# A nanobody against a Clostridium DUF1659 protein

The surface covered by this nanobody, on a DUF1659 domain-containing protein from Clostridium, combined strands, a short loop and one side of a helix. Glutamates were plentiful there, interspersed with polar and aromatic side chains.

Target sequence: MAVIKNLRTKSLIVEMESGVDKNGKTTFRKKTFSNIKLDATDESIYAVANAISKILAPETNEYLLDELSVLSKSE

Starting nanobody: DVQLVESGGGVVQPGGSLRLSCVASGYTGSFGIQGWYRQAPGKEREKVAHIGRSGHTYYADSAKGRFTISRDESKNTVYLQMNSLRPEDTAAYYCRATAYDTRVLYWGQGTLVTVSS

Residues are numbered sequentially along each chain, without an antibody numbering scheme. All structures and effects on binding were computed, not measured. Each variant was built from and compared with the working design, the best obtained up to that point.

## R53Y/Y58N

With R53Y/Y58N in CDR2, predicted affinity increased. Tyr53 gave up arginine's salt bridge to target Glu62 but still lay against Asn61 and Glu62. Binder position 58 traded contact with target Pro58 for a hydrogen bond to Glu59, which lost its salt bridge to binder Lys47. Neither edit could be credited alone, and both entered the working design.

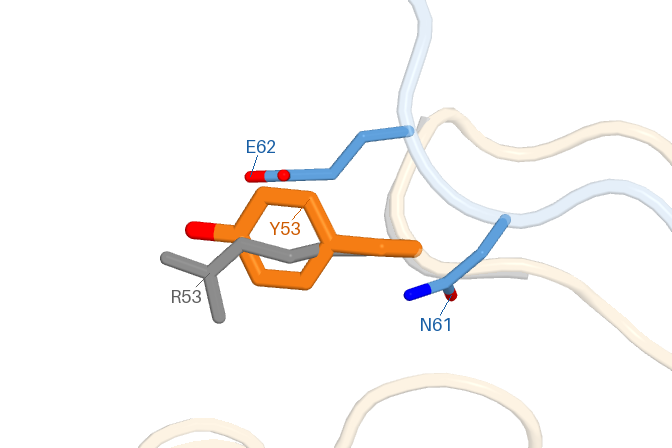
R53Y beside target Asn61 and Glu62, with the old side chain gray, the new one orange and target residues blue. Each close-up shows one of several predicted models, with close polar atoms joined by dashes; the text follows the consensus of the predictions, so the two can differ.

## I33H/G52Y

The binder with I33H/G52Y was predicted to fall far short of the working design, and no reliable complex emerged. Ile33 in CDR1 had touched target Glu17, Glu59 and Asn61, while Gly52 in CDR2 had grazed Thr60 and Asn61. A polar ring at 33 or crowding at 52 may have been responsible.

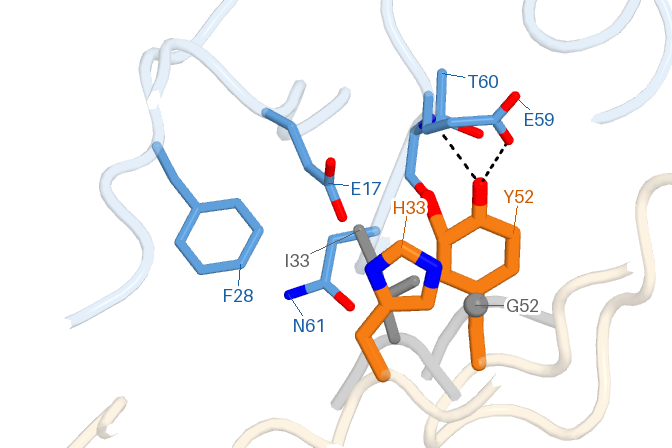
I33H/G52Y with target Glu17, Phe28, Glu59, Thr60 and Asn61.

## S54A

Predicted binding after S54A was about unchanged. This CDR2 residue lost its contact with target Glu62 and its hydrogen bond to the Tyr63 backbone, but its own backbone still bonded to Tyr46 and Asn61. The hydroxyl therefore seemed dispensable, although the working design kept serine.

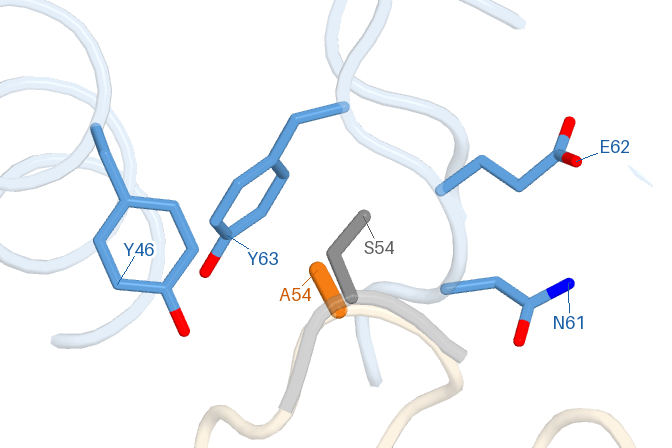
S54A with target Tyr46, Asn61, Glu62 and Tyr63.

## I33F

Following I33F, the complex was predicted to be more stable. Phenylalanine lost a backbone hydrogen bond to target Asn61 but retained isoleucine's packing partners and also reached target Phe28. Binder Lys47 regained its salt bridge to Glu59. The new contact between aromatic side chains plausibly helped, and Phe33 was carried forward.

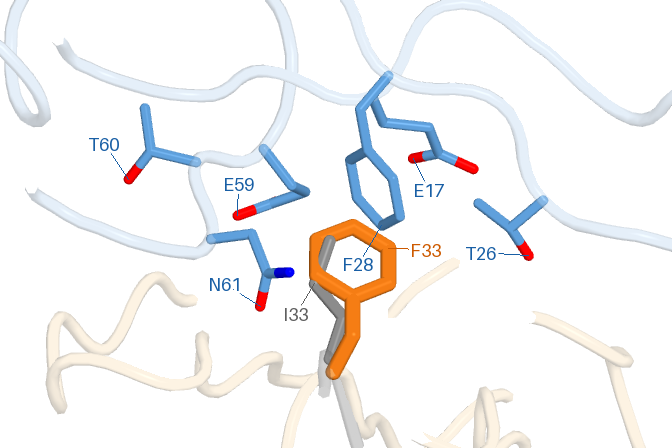
I33F with target Glu17, Phe28, Glu59 and Asn61.

## H56Y/R103Q

H56Y/R103Q greatly weakened predicted binding and left the binder's placement uncertain. His56 in CDR2 had rested on the target helix at Ser53 and Lys54. Arg103 in CDR3 had formed a salt bridge with target Glu15, lain against Phe28 and paired backbones with Thr26. The double edit could not show which site mattered.

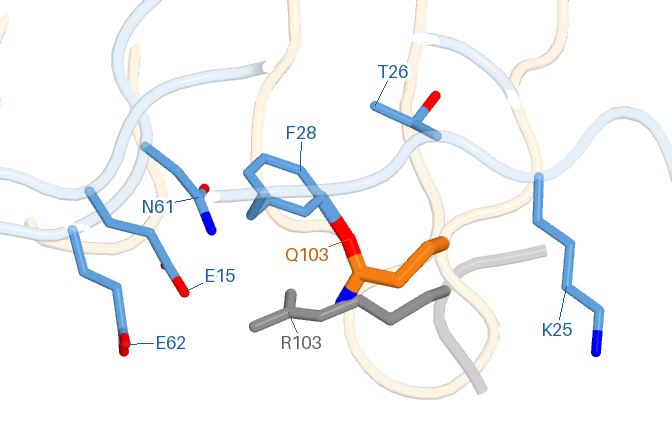
R103Q with target Glu15, Thr26 and Phe28.

## R103Q alone

Binding under R103Q was predicted to be severely impaired, again without a dependable structure. This edit was thus sufficient for a large loss. Glutamine is shorter than arginine and neutral, so it could not replace the salt bridge to target Glu15.

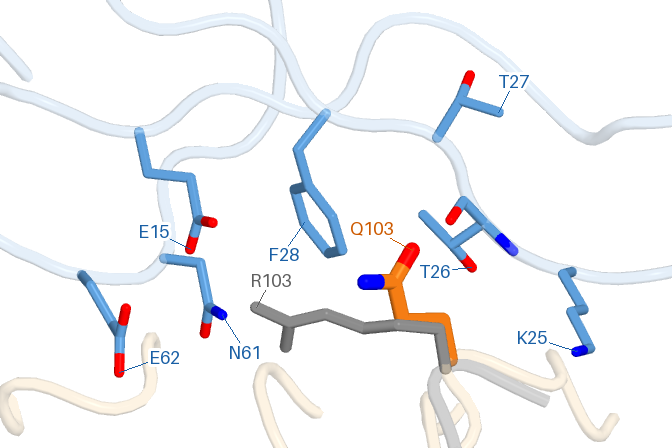
R103Q with target Glu15, Lys25, Thr26 and Phe28.

## F33P/G52A

With F33P/G52A, expected affinity rose. Pro33 let go of target Glu59 but kept Glu17, Phe28 and Asn61, and Ala52 settled against Asn61, which glycine had only brushed. Binder Gly32 and Ser54 gained hydrogen bonds to Asn61, although Ser54 lost its bond to Tyr63.

Both edits restrict backbone motion and may have steadied the loops around target Asn61. They joined the working design together, their separate contributions unresolved.

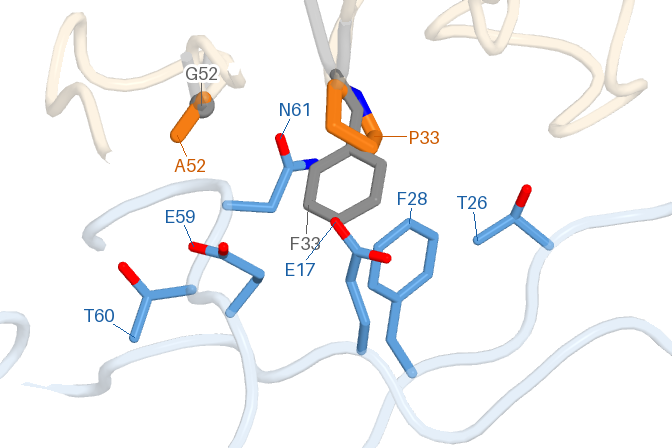
F33P/G52A with target Glu17, Phe28, Glu59 and Asn61.

## Y53W/S54R

The binder with Y53W/S54R greatly underperformed the working design in the prediction, yielding no trustworthy complex. Tyr53 and Ser54 had closely followed target Asn61 through Tyr63. Larger side chains may have disrupted their backbone hydrogen bonds, whatever attraction arginine offered to Glu62.

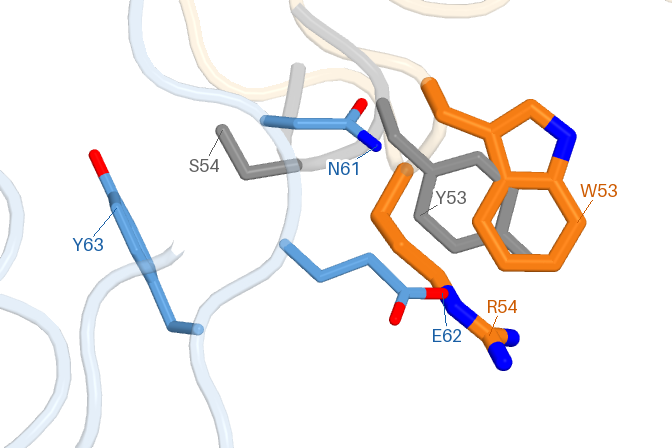
Y53W/S54R with target Asn61, Glu62 and Tyr63.

## P33L

Predicted binding after P33L was sharply reduced. Leucine touched target Glu17 and Glu59 and made a backbone hydrogen bond to Asn61, but missed Phe28. Binder Gly32 lost its bond to Asn61, and a new salt bridge from binder Arg96 to Glu17 did not compensate. Like isoleucine earlier, leucine seemed less suited than a ring to reaching target Phe28.

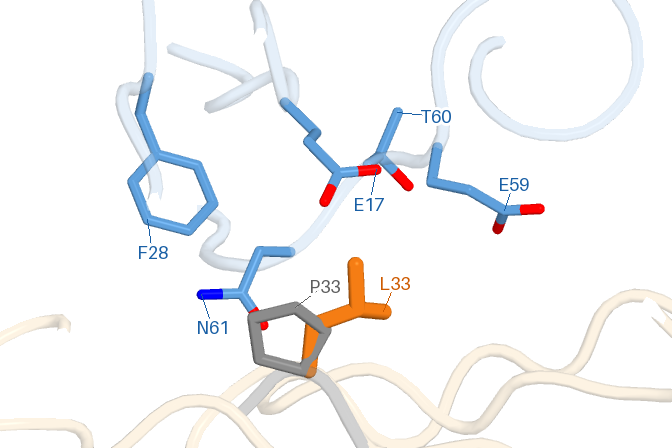
P33L with target Glu17, Phe28, Glu59 and Asn61.

## R103Q in the Pro33 background

Following R103Q in this newer working design, the modelled complex was much less stable. This time its contacts could be read: Gln103 kept the backbone pairing with target Thr26 and the contact with Phe28, but lost the Glu15 salt bridge. Binder Gly32 also released Asn61, while Arg96 paired with target Glu17. The comparison suggested that position 103 needed its positive charge.

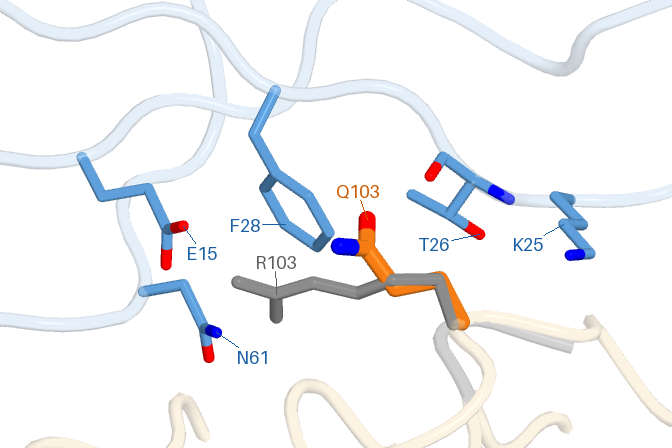
R103Q with target Glu15, Thr26, Phe28 and Asn61.

## R96L

R96L weakened predicted binding drastically, and the binder could not be placed reliably. Arg96 in CDR3 had only skimmed target Val20, so its contacts did not explain the loss. It may have supported the loop or offset the target's negative charge, having paired with Glu17 in some other designs.

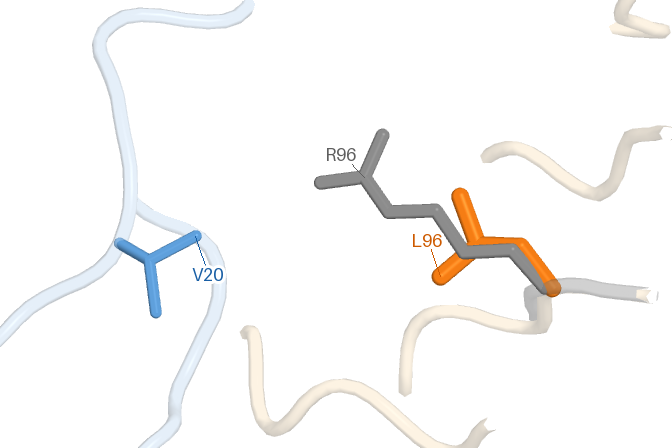
R96L near target Val20, with the variant laid onto the earlier design's pose.

## Y53R/H56Y

Binding under Y53R/H56Y was computed to be badly impaired, with no credible arrangement of the two proteins. The edits replaced the ring lying on target Asn61 and Glu62 and enlarged the residue touching target Ser53. Arg53 had been accommodated in the starting design, so any harm from it probably depended on its new neighbors.

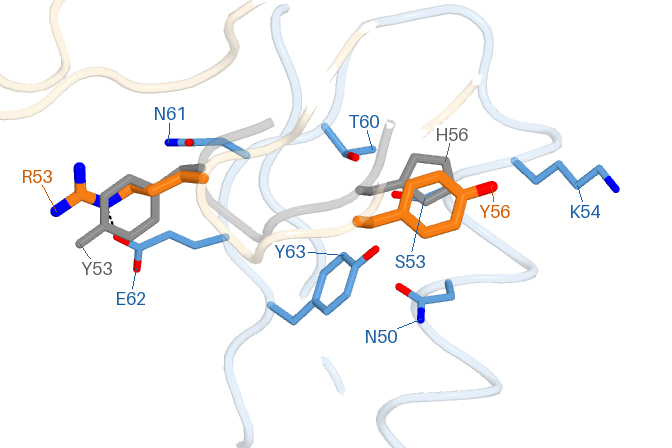
Y53R/H56Y with target Ser53, Lys54, Asn61 and Glu62.

## G32N/L105Y

With G32N/L105Y, predicted affinity dropped steeply and the complex was poorly defined. Gly32 in CDR1 had bonded through its backbone to target Asn61, while Leu105 in CDR3 had touched Val20 and paired backbones with Gly24. Either larger side chain might have disturbed these close approaches.

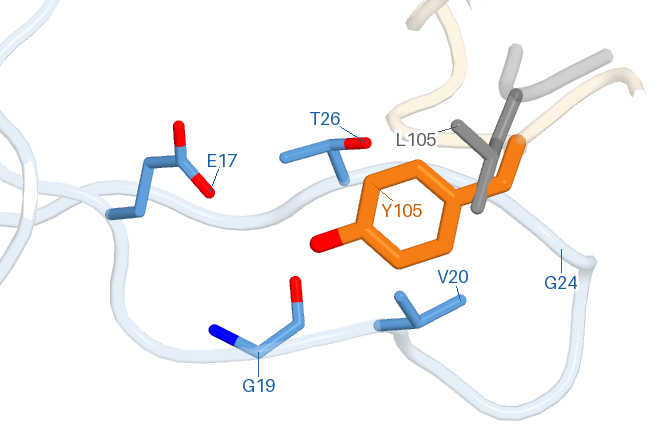
L105Y near target Val20, Gly24 and Thr26, with the variant laid onto the earlier design's pose.

## S54Y

The binder with S54Y was predicted to trail far behind the working design and found no convincing position on the target. Since alanine had been tolerated earlier, bulk was a likelier cause than loss of serine's hydroxyl. A large ring probably could not fit while the backbone bonded to target Tyr46 and Asn61.

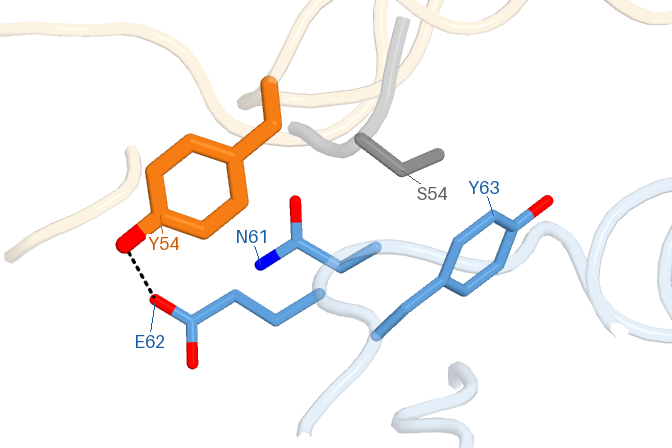
S54Y with target Asn61, Glu62 and Tyr63.

## A52N/L105S

Predicted binding after A52N/L105S was reduced. Asn52 added hydrogen bonds to target Thr60, Tyr63 and the Asn61 backbone. Ser105 bonded to target Thr26 but gave up the Val20 contact and Gly24 backbone pairing, while binder Asn58 and Thr98 lost their bonds to Glu59 and Thr26. New polar contacts must repay the cost of shedding water, and these apparently did not cover the losses, although neither edit was isolated.

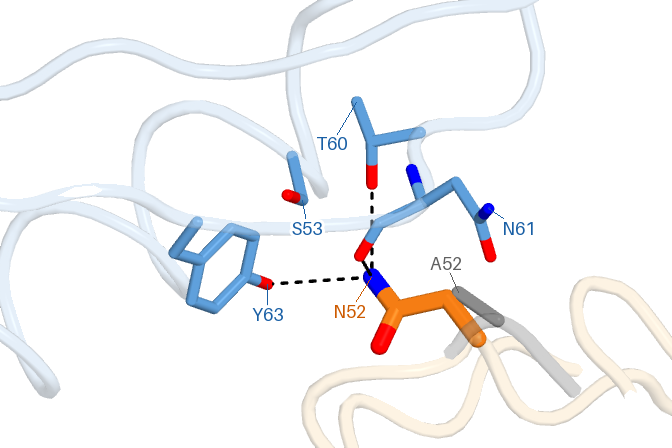
A52N with target Thr60, Asn61 and Tyr63.

## H56T

Following H56T, the complex was predicted to be far less stable, and its geometry was uncertain. His56 had leaned on target Ser53. Short, branched threonine may have been unable to span the gap to the helix.

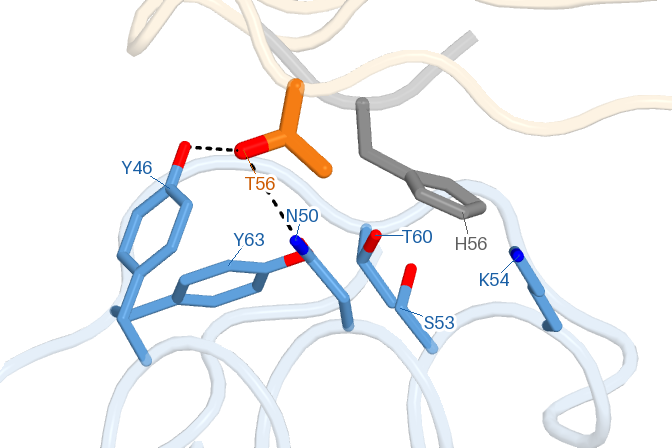
H56T with target Asn50, Ser53 and Lys54.

## H56Y

H56Y strengthened predicted binding and was retained. Where histidine had touched only target Ser53, tyrosine spread across Asn50, Ser53 and Lys54 and hydrogen-bonded to the Lys54 backbone. A longer aromatic side chain with a polar tip seemed to suit this helix face. The result also implicated Y53R in the earlier loss with Y53R/H56Y, made on the same working design.

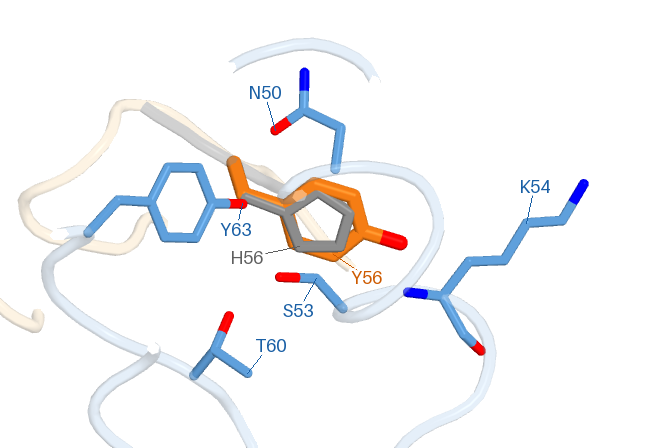
H56Y with target Asn50, Ser53 and Lys54.

## What the target wants from a binder

The best design carried I33P/G52A/R53Y/H56Y/Y58N. It had a confidently modelled interface and was predicted to bind far better than the starting nanobody.

Final nanobody: DVQLVESGGGVVQPGGSLRLSCVASGYTGSFGPQGWYRQAPGKEREKVAHIAYSGYTNYADSAKGRFTISRDESKNTVYLQMNSLRPEDTAAYYCRATAYDTRVLYWGQGTLVTVSS

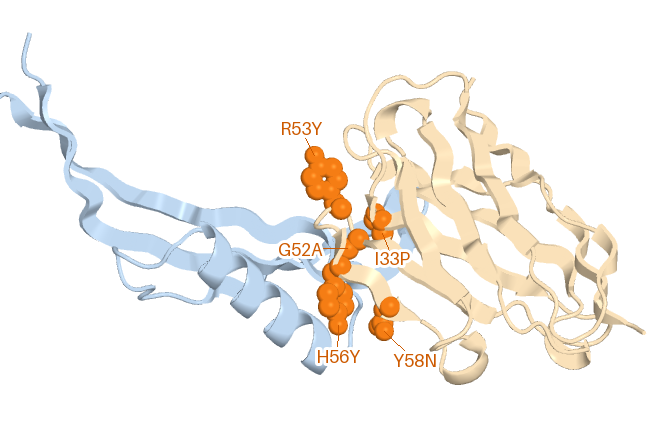
The final complex, with the target pale blue, the binder pale orange and side chains that differ from the start as orange spheres.

The predictions favored a close fit around target Asn61, supplied by binder Gly32, Pro33, Ala52, Tyr53 and Ser54. Position 33 did best with a nonpolar ring that reached target Phe28, and position 54 with a small side chain that allowed backbone hydrogen bonding. Tyrosine at 56 suited the target helix, while binder Lys47 and Asn58 engaged Glu59.

In CDR3, the predictions favored keeping Arg103 opposite target Glu15, and Arg96 despite its sparse contacts. Leu105 lay against target Val20, although it was only ever changed alongside another residue, as was Gly32. They disfavored bulk at 54, leucine at 33, threonine at 56 and neutral replacements for either CDR3 arginine. Extra hydrogen bonds or salt bridges did not assure a predicted gain when established contacts were lost.